# Binding a strand edge on an AspBHI-type domain

How does a small protein grip a site that mixes backbone hydrogen-bonding groups, greasy side chains and charged loops? Each polar group it buries gives up water and needs a new partner, while each nonpolar group needs a neighbor of the right shape. Our target, a restriction endonuclease AspBHI N-terminal domain-containing protein from Bacteroidota, poses this problem to a 65-residue minibinder.

Target sequence: MDKVIQFESLKDSDLIKGATYKGGRIPNLSSEPISKLLPVGNQSGIRFSGSSLSPKLIVLYTTFKDNDWPDELISNKVIYYGDNKSPGKEIHDLPGNQVLRSIFNNFYLKKEYPLILLFSKGLAGFDRIFHGVLKPGYNGLNEMEDLIAVWKTKKEERFQNYKAVFTILPTEIVKRKDIESLIK

Starting binder: MEIIERADFASKKALQARGRSLKPELERAAGGRLTARFWLEQDDEAYLLTVFFGDYAYRYFAPRD

All structures here are modeled, and every verdict on binding is a prediction drawn from them, not a measurement.

At the start, the binder's second strand pairs with a target strand, through backbone hydrogen bonds to target Ala149 and Trp151. Binder Gln16, Phe38, Leu40 and Leu49 gather around Met144 in a target loop. Each mutant is made from the running best and compared with it.

## E41V

Can you tell me what E41V does to affinity for the target?

Prediction: Lowers it sharply.

Binder Glu41, on the second strand, hydrogen-bonds to target Trp151 and Gln160. With valine, no reliable bound structure emerges. Valine suits strands, but its side chain cannot make these bonds, which probably explains the loss. The starting design stays.

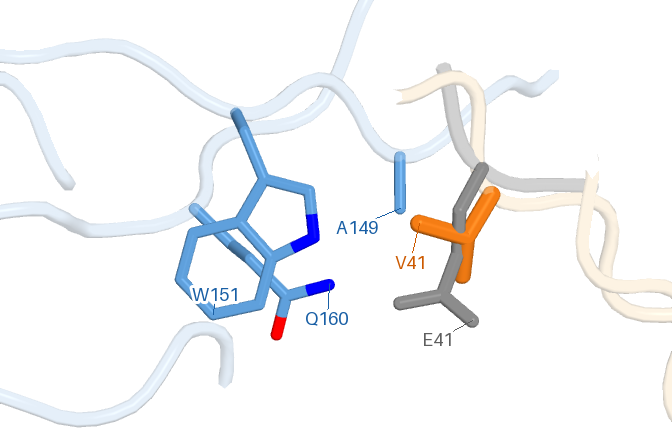
E41V beside target Ala149, Trp151 and Gln160, with the old side chain gray, the new one orange and target residues blue. Here and below, any dashes link polar atoms that lie close in one sampled model; the text counts only contacts that most of the models share.

## R20L and Q42M

Should R20L with Q42M be avoided?

Prediction: Yes, binding drops steeply.

Binder Arg20, in the first helix, only grazes target Asn142 and Met144. Binder Gln42 rests against target Ile148 and Val150 while its backbone pairs the strands. Both swaps add grease, yet the mutant cannot be placed with confidence. We cannot blame either alone, and neither is kept.

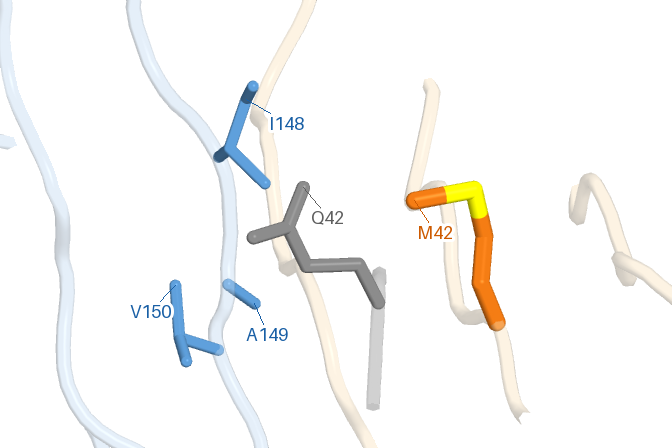
Q42M, overlaid on the earlier pose, near target Ile148, Ala149 and Val150.

## D43E

In which direction does D43E push binding?

Prediction: Nowhere; it stays about level.

In this binder loop, either acid leans on target Trp151 and forms a salt bridge with target Arg158, so the extra methylene seems tolerated. Elsewhere, binder Arg37, Leu40 and Gln42 lose contact with target Leu109, Met144 and Ile148, respectively, at no evident net cost. The binder keeps Asp43.

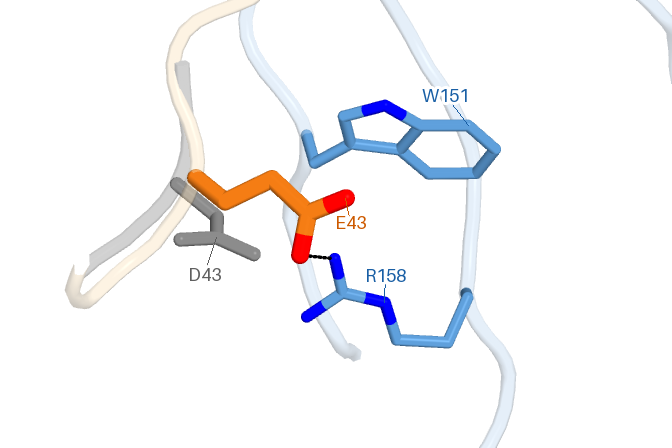
D43E beside target Trp151 and Arg158.

## R20M

What does R20M do to affinity?

Prediction: Raises it.

Where arginine only brushed the target loop, binder Met20 settles against target Met144. A flexible, uncharged chain plausibly covers that nonpolar neighbor without the cost of pulling a charge from water. Leucine here was paired with Q42M, so it offers no clean comparison. This mutant becomes the running best.

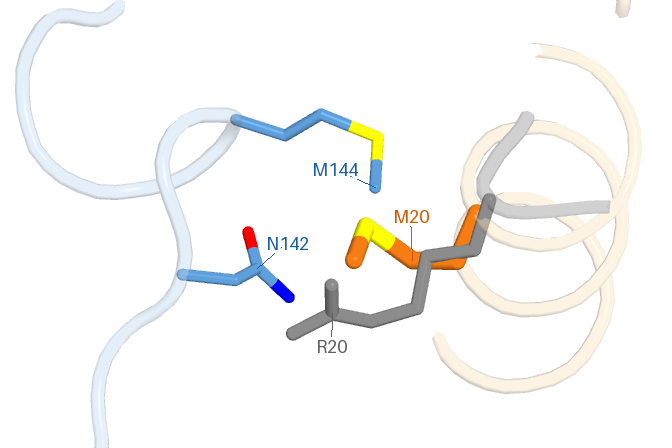
R20M beside target Asn142 and Met144.

## W39F

Should W39F be avoided?

Prediction: No, it boosts binding.

On the binder's second strand, Trp39 touches target Ile91 and Ala149, whereas Phe39 touches target Ala149 and Tyr162. The smaller ring may fit this hydrophobic patch more comfortably, and it gains an aromatic neighbor. The swap carries forward.

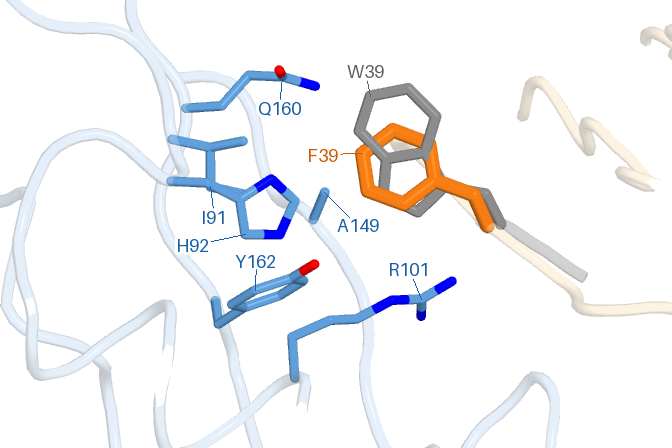
W39F among target residues including Ile91, Ala149 and Tyr162.

## F38H and D43S

Which way do F38H and D43S push binding?

Prediction: Far downward.

Binder Phe38 lies against target Glu143 and Met144, with a backbone hydrogen bond to target Arg101. Histidine makes that ring more polar, while serine removes the binder charge facing target Arg158. Either could explain why no dependable complex appears. Both are dropped.

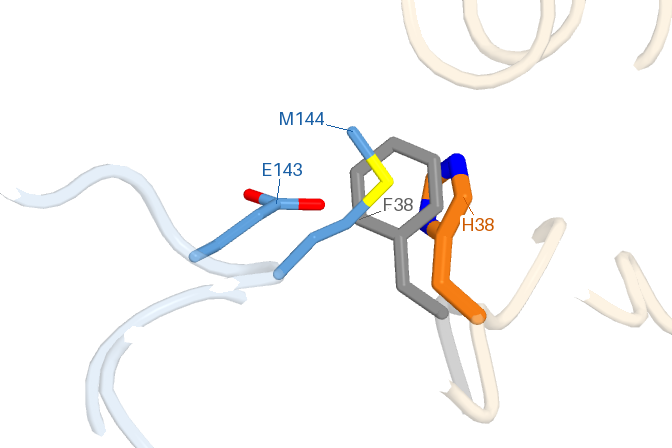
F38H beside target Glu143 and Met144.

## F38W and L40N

What do F38W and L40N do to affinity?

Prediction: They lower it greatly.

Binder Phe38 and Leu40 share one face of the second strand and both meet target Met144, with the leucine also reaching target Ile148. Tryptophan may crowd this cluster, and asparagine may bury an unpartnered amide. The mutant has no convincing placement, and the running best stands.

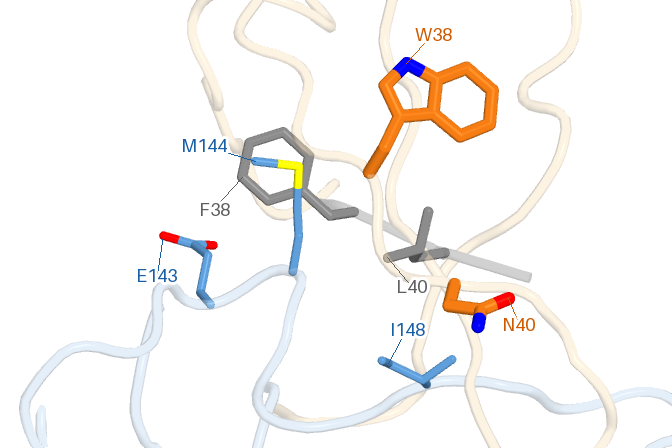
L40N and F38W, overlaid on the earlier pose, near target Glu143, Met144 and Ile148.

## Q16H and E41M

Should we avoid Q16H with E41M?

Prediction: Yes, binding falls a long way.

Binder Gln16, in the first helix, lies along target Met144 and Glu145. The mutant's binding mode is uncertain, so we cannot tell what histidine does there. Methionine, like valine earlier, removes the binder carboxylate that bonds to target Trp151 and Gln160, making it a likely suspect. Neither swap stays.

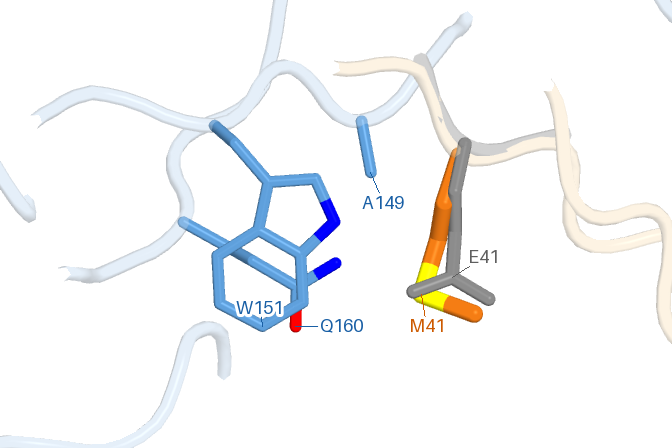
E41M beside target Ala149, Trp151 and Gln160.

## E45D and D55E

In which direction do E45D and D55E push binding?

Prediction: Upward.

Both binder loop positions keep their negative charge, and neither touches the target consistently before or after. Binder Gln42 even loses its contact with target Ile148. The contacts do not explain this gain, but both swaps join the running best.

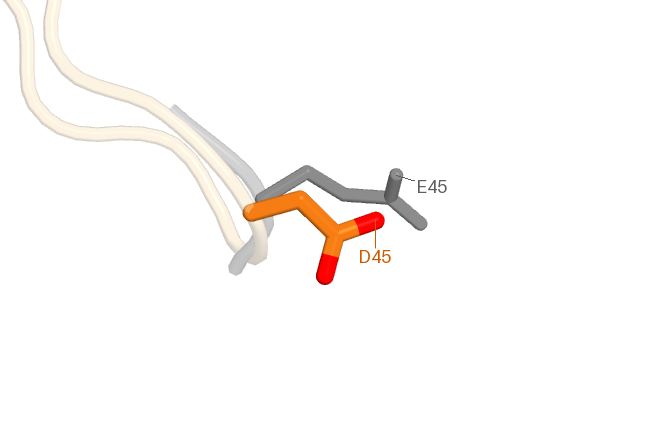
E45D, with no target residue close enough to draw.

## F38E

Can you say what F38E does to affinity?

Prediction: Lowers it drastically.

Here binder Phe38 changes alone, and the model can no longer seat the binder reliably. Glutamate probably offends twice, removing the ring from target Met144 and bringing a negative charge close to target Glu143. Phenylalanine stays.

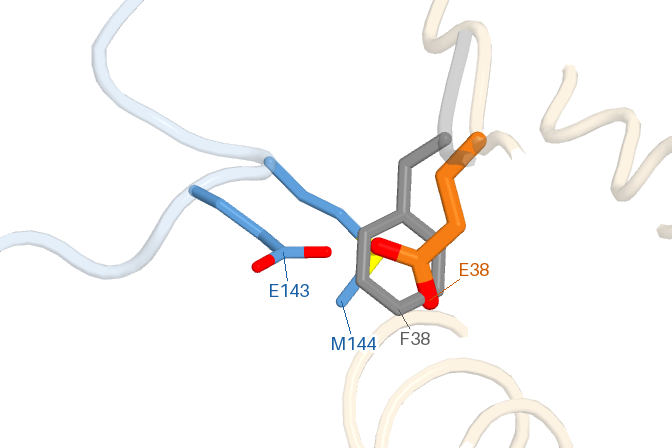
F38E beside target Glu143 and Met144.

## L49K

Should L49K be avoided?

Prediction: Yes, binding drops severely.

Binder Leu49 reaches from the third strand to target Met144. Lysine leaves no trustworthy bound structure. Although the target loop carries acids, this position faces its methionine, where burying a charge is likely costly and may also disturb the binder's fold. Leucine stays.

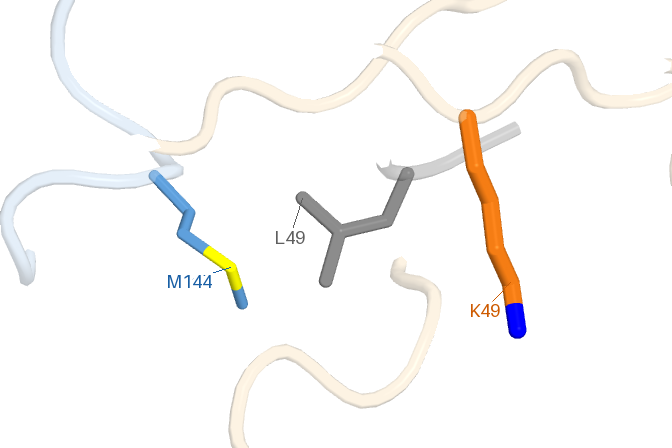
L49K beside target Met144.

## L40W and E41V

Where do L40W and E41V send binding?

Prediction: Steeply downward.

Tryptophan adds bulk where binder Leu40 meets target Met144 and Ile148, and valine again removes the partner of target Trp151 and Gln160. No credible complex results, so both are discarded. Since E41V alone was already very damaging, we learn little about tryptophan.

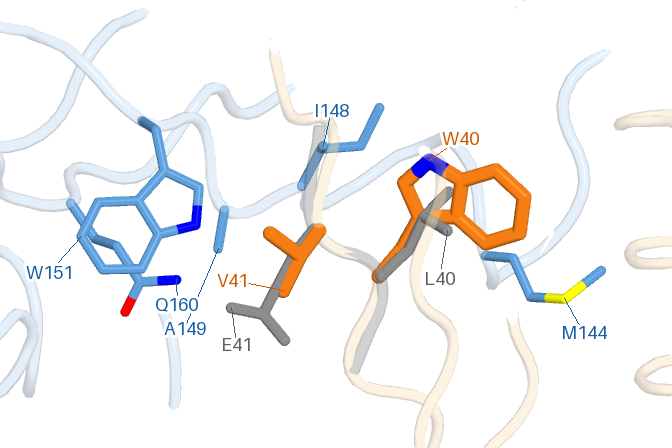
L40W and E41V near target Met144, Ile148, Ala149, Trp151 and Gln160.

## K12N

What does K12N do to affinity for the target?

Prediction: Leaves it roughly unchanged.

Binder Lys12, in the first helix, forms a salt bridge with target Glu145, while asparagine makes no lasting contact. Meanwhile, binder Gln16 gains a hydrogen bond to target Asn142. That may compensate, or the bridge may be worth little in water. The running best keeps lysine.

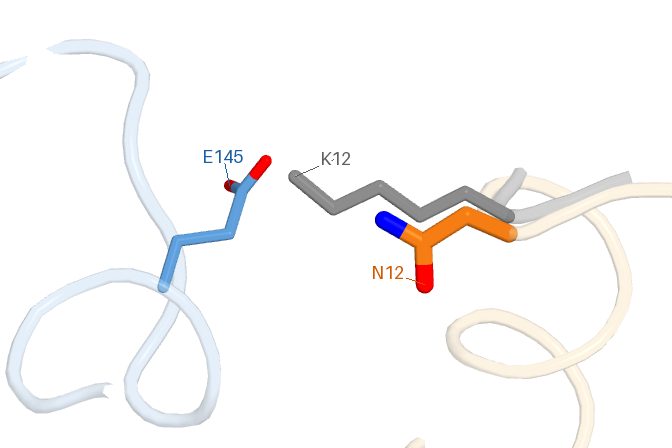
K12N near target Glu145.

## Q16L and L40F

Should Q16L with L40F be avoided?

Prediction: No, the pair strengthens binding.

Binder Leu16 still lies against target Met144 and Glu145. Binder Phe40 keeps leucine's contacts with target Met144 and Ile148, and its backbone bond to target Ala149. Binder Met20 now also reaches target Asn142. Fuller nonpolar enclosure of the target methionine is a reasonable inference, though neither swap can claim the credit alone. Both are kept.

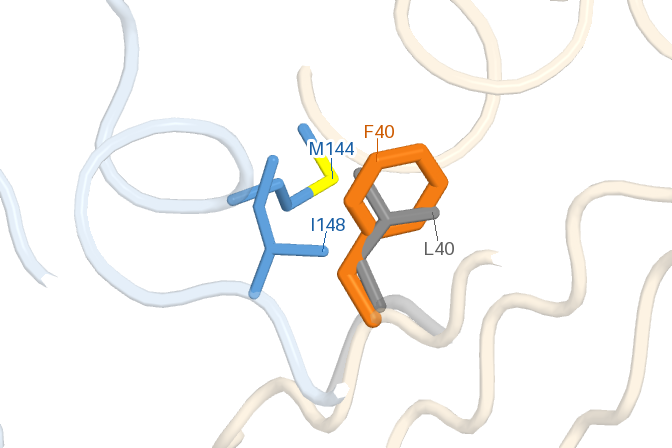
L40F beside target Met144 and Ile148.

## F39K and E41L

In which direction do F39K and E41L push binding?

Prediction: Downward, by a wide margin.

In the running best, binder Phe39 nestles against target Ile91, Ala149 and Tyr162, and binder Glu41 bonds to target Trp151 and Gln160. The swaps put charge on the greasy patch and grease by the hydrogen-bond donors. Either mismatch could explain the lack of a well-defined complex, and neither swap is adopted.

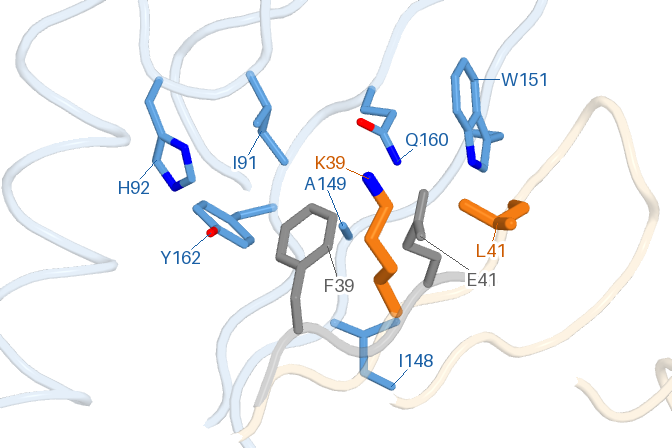
F39K and E41L, overlaid on the earlier pose, near target Ile91, Ala149, Trp151, Gln160 and Tyr162.

## What does this target want?

The overall best carries Q16L, R20M, W39F, L40F, E45D and D55E. It is predicted to bind far better than the start, with a confidently modeled interface.

Final binder: MEIIERADFASKKALLARGMSLKPELERAAGGRLTARFFFEQDDDAYLLTVFFGEYAYRYFAPRD

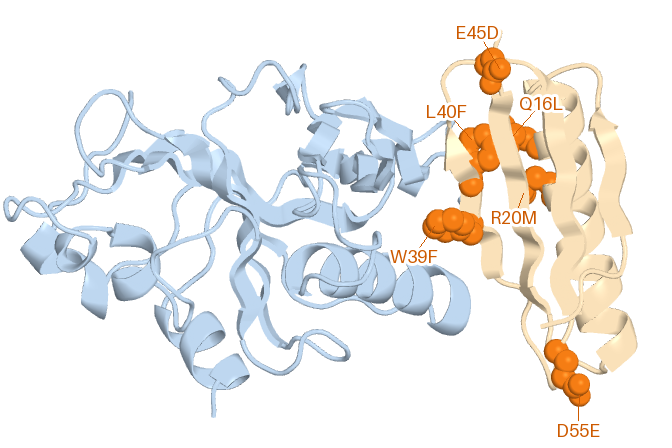
The final complex, with the target pale blue, the binder pale orange and side chains that differ from the start as orange spheres.

The predictions favor a binder strand whose backbone, at positions 40 and 42, pairs with target Ala149 and Trp151. Around target Met144 they favor nonpolar side chains, here binder Leu16, Met20, Phe38, Phe40 and Leu49. On the strand's other face, they prefer phenylalanine to tryptophan at binder position 39, and glutamate at 41 to accept hydrogen bonds from target Trp151 and Gln160.

The edges look more forgiving: either acid at binder position 43 serves target Arg158, and the salt bridge from binder Lys12 appears dispensable. The predictions warn against charge in the methionine cluster, as with F38E and L49K, and against trading binder Glu41 for a nonpolar residue, since every mutant that does so fares far worse.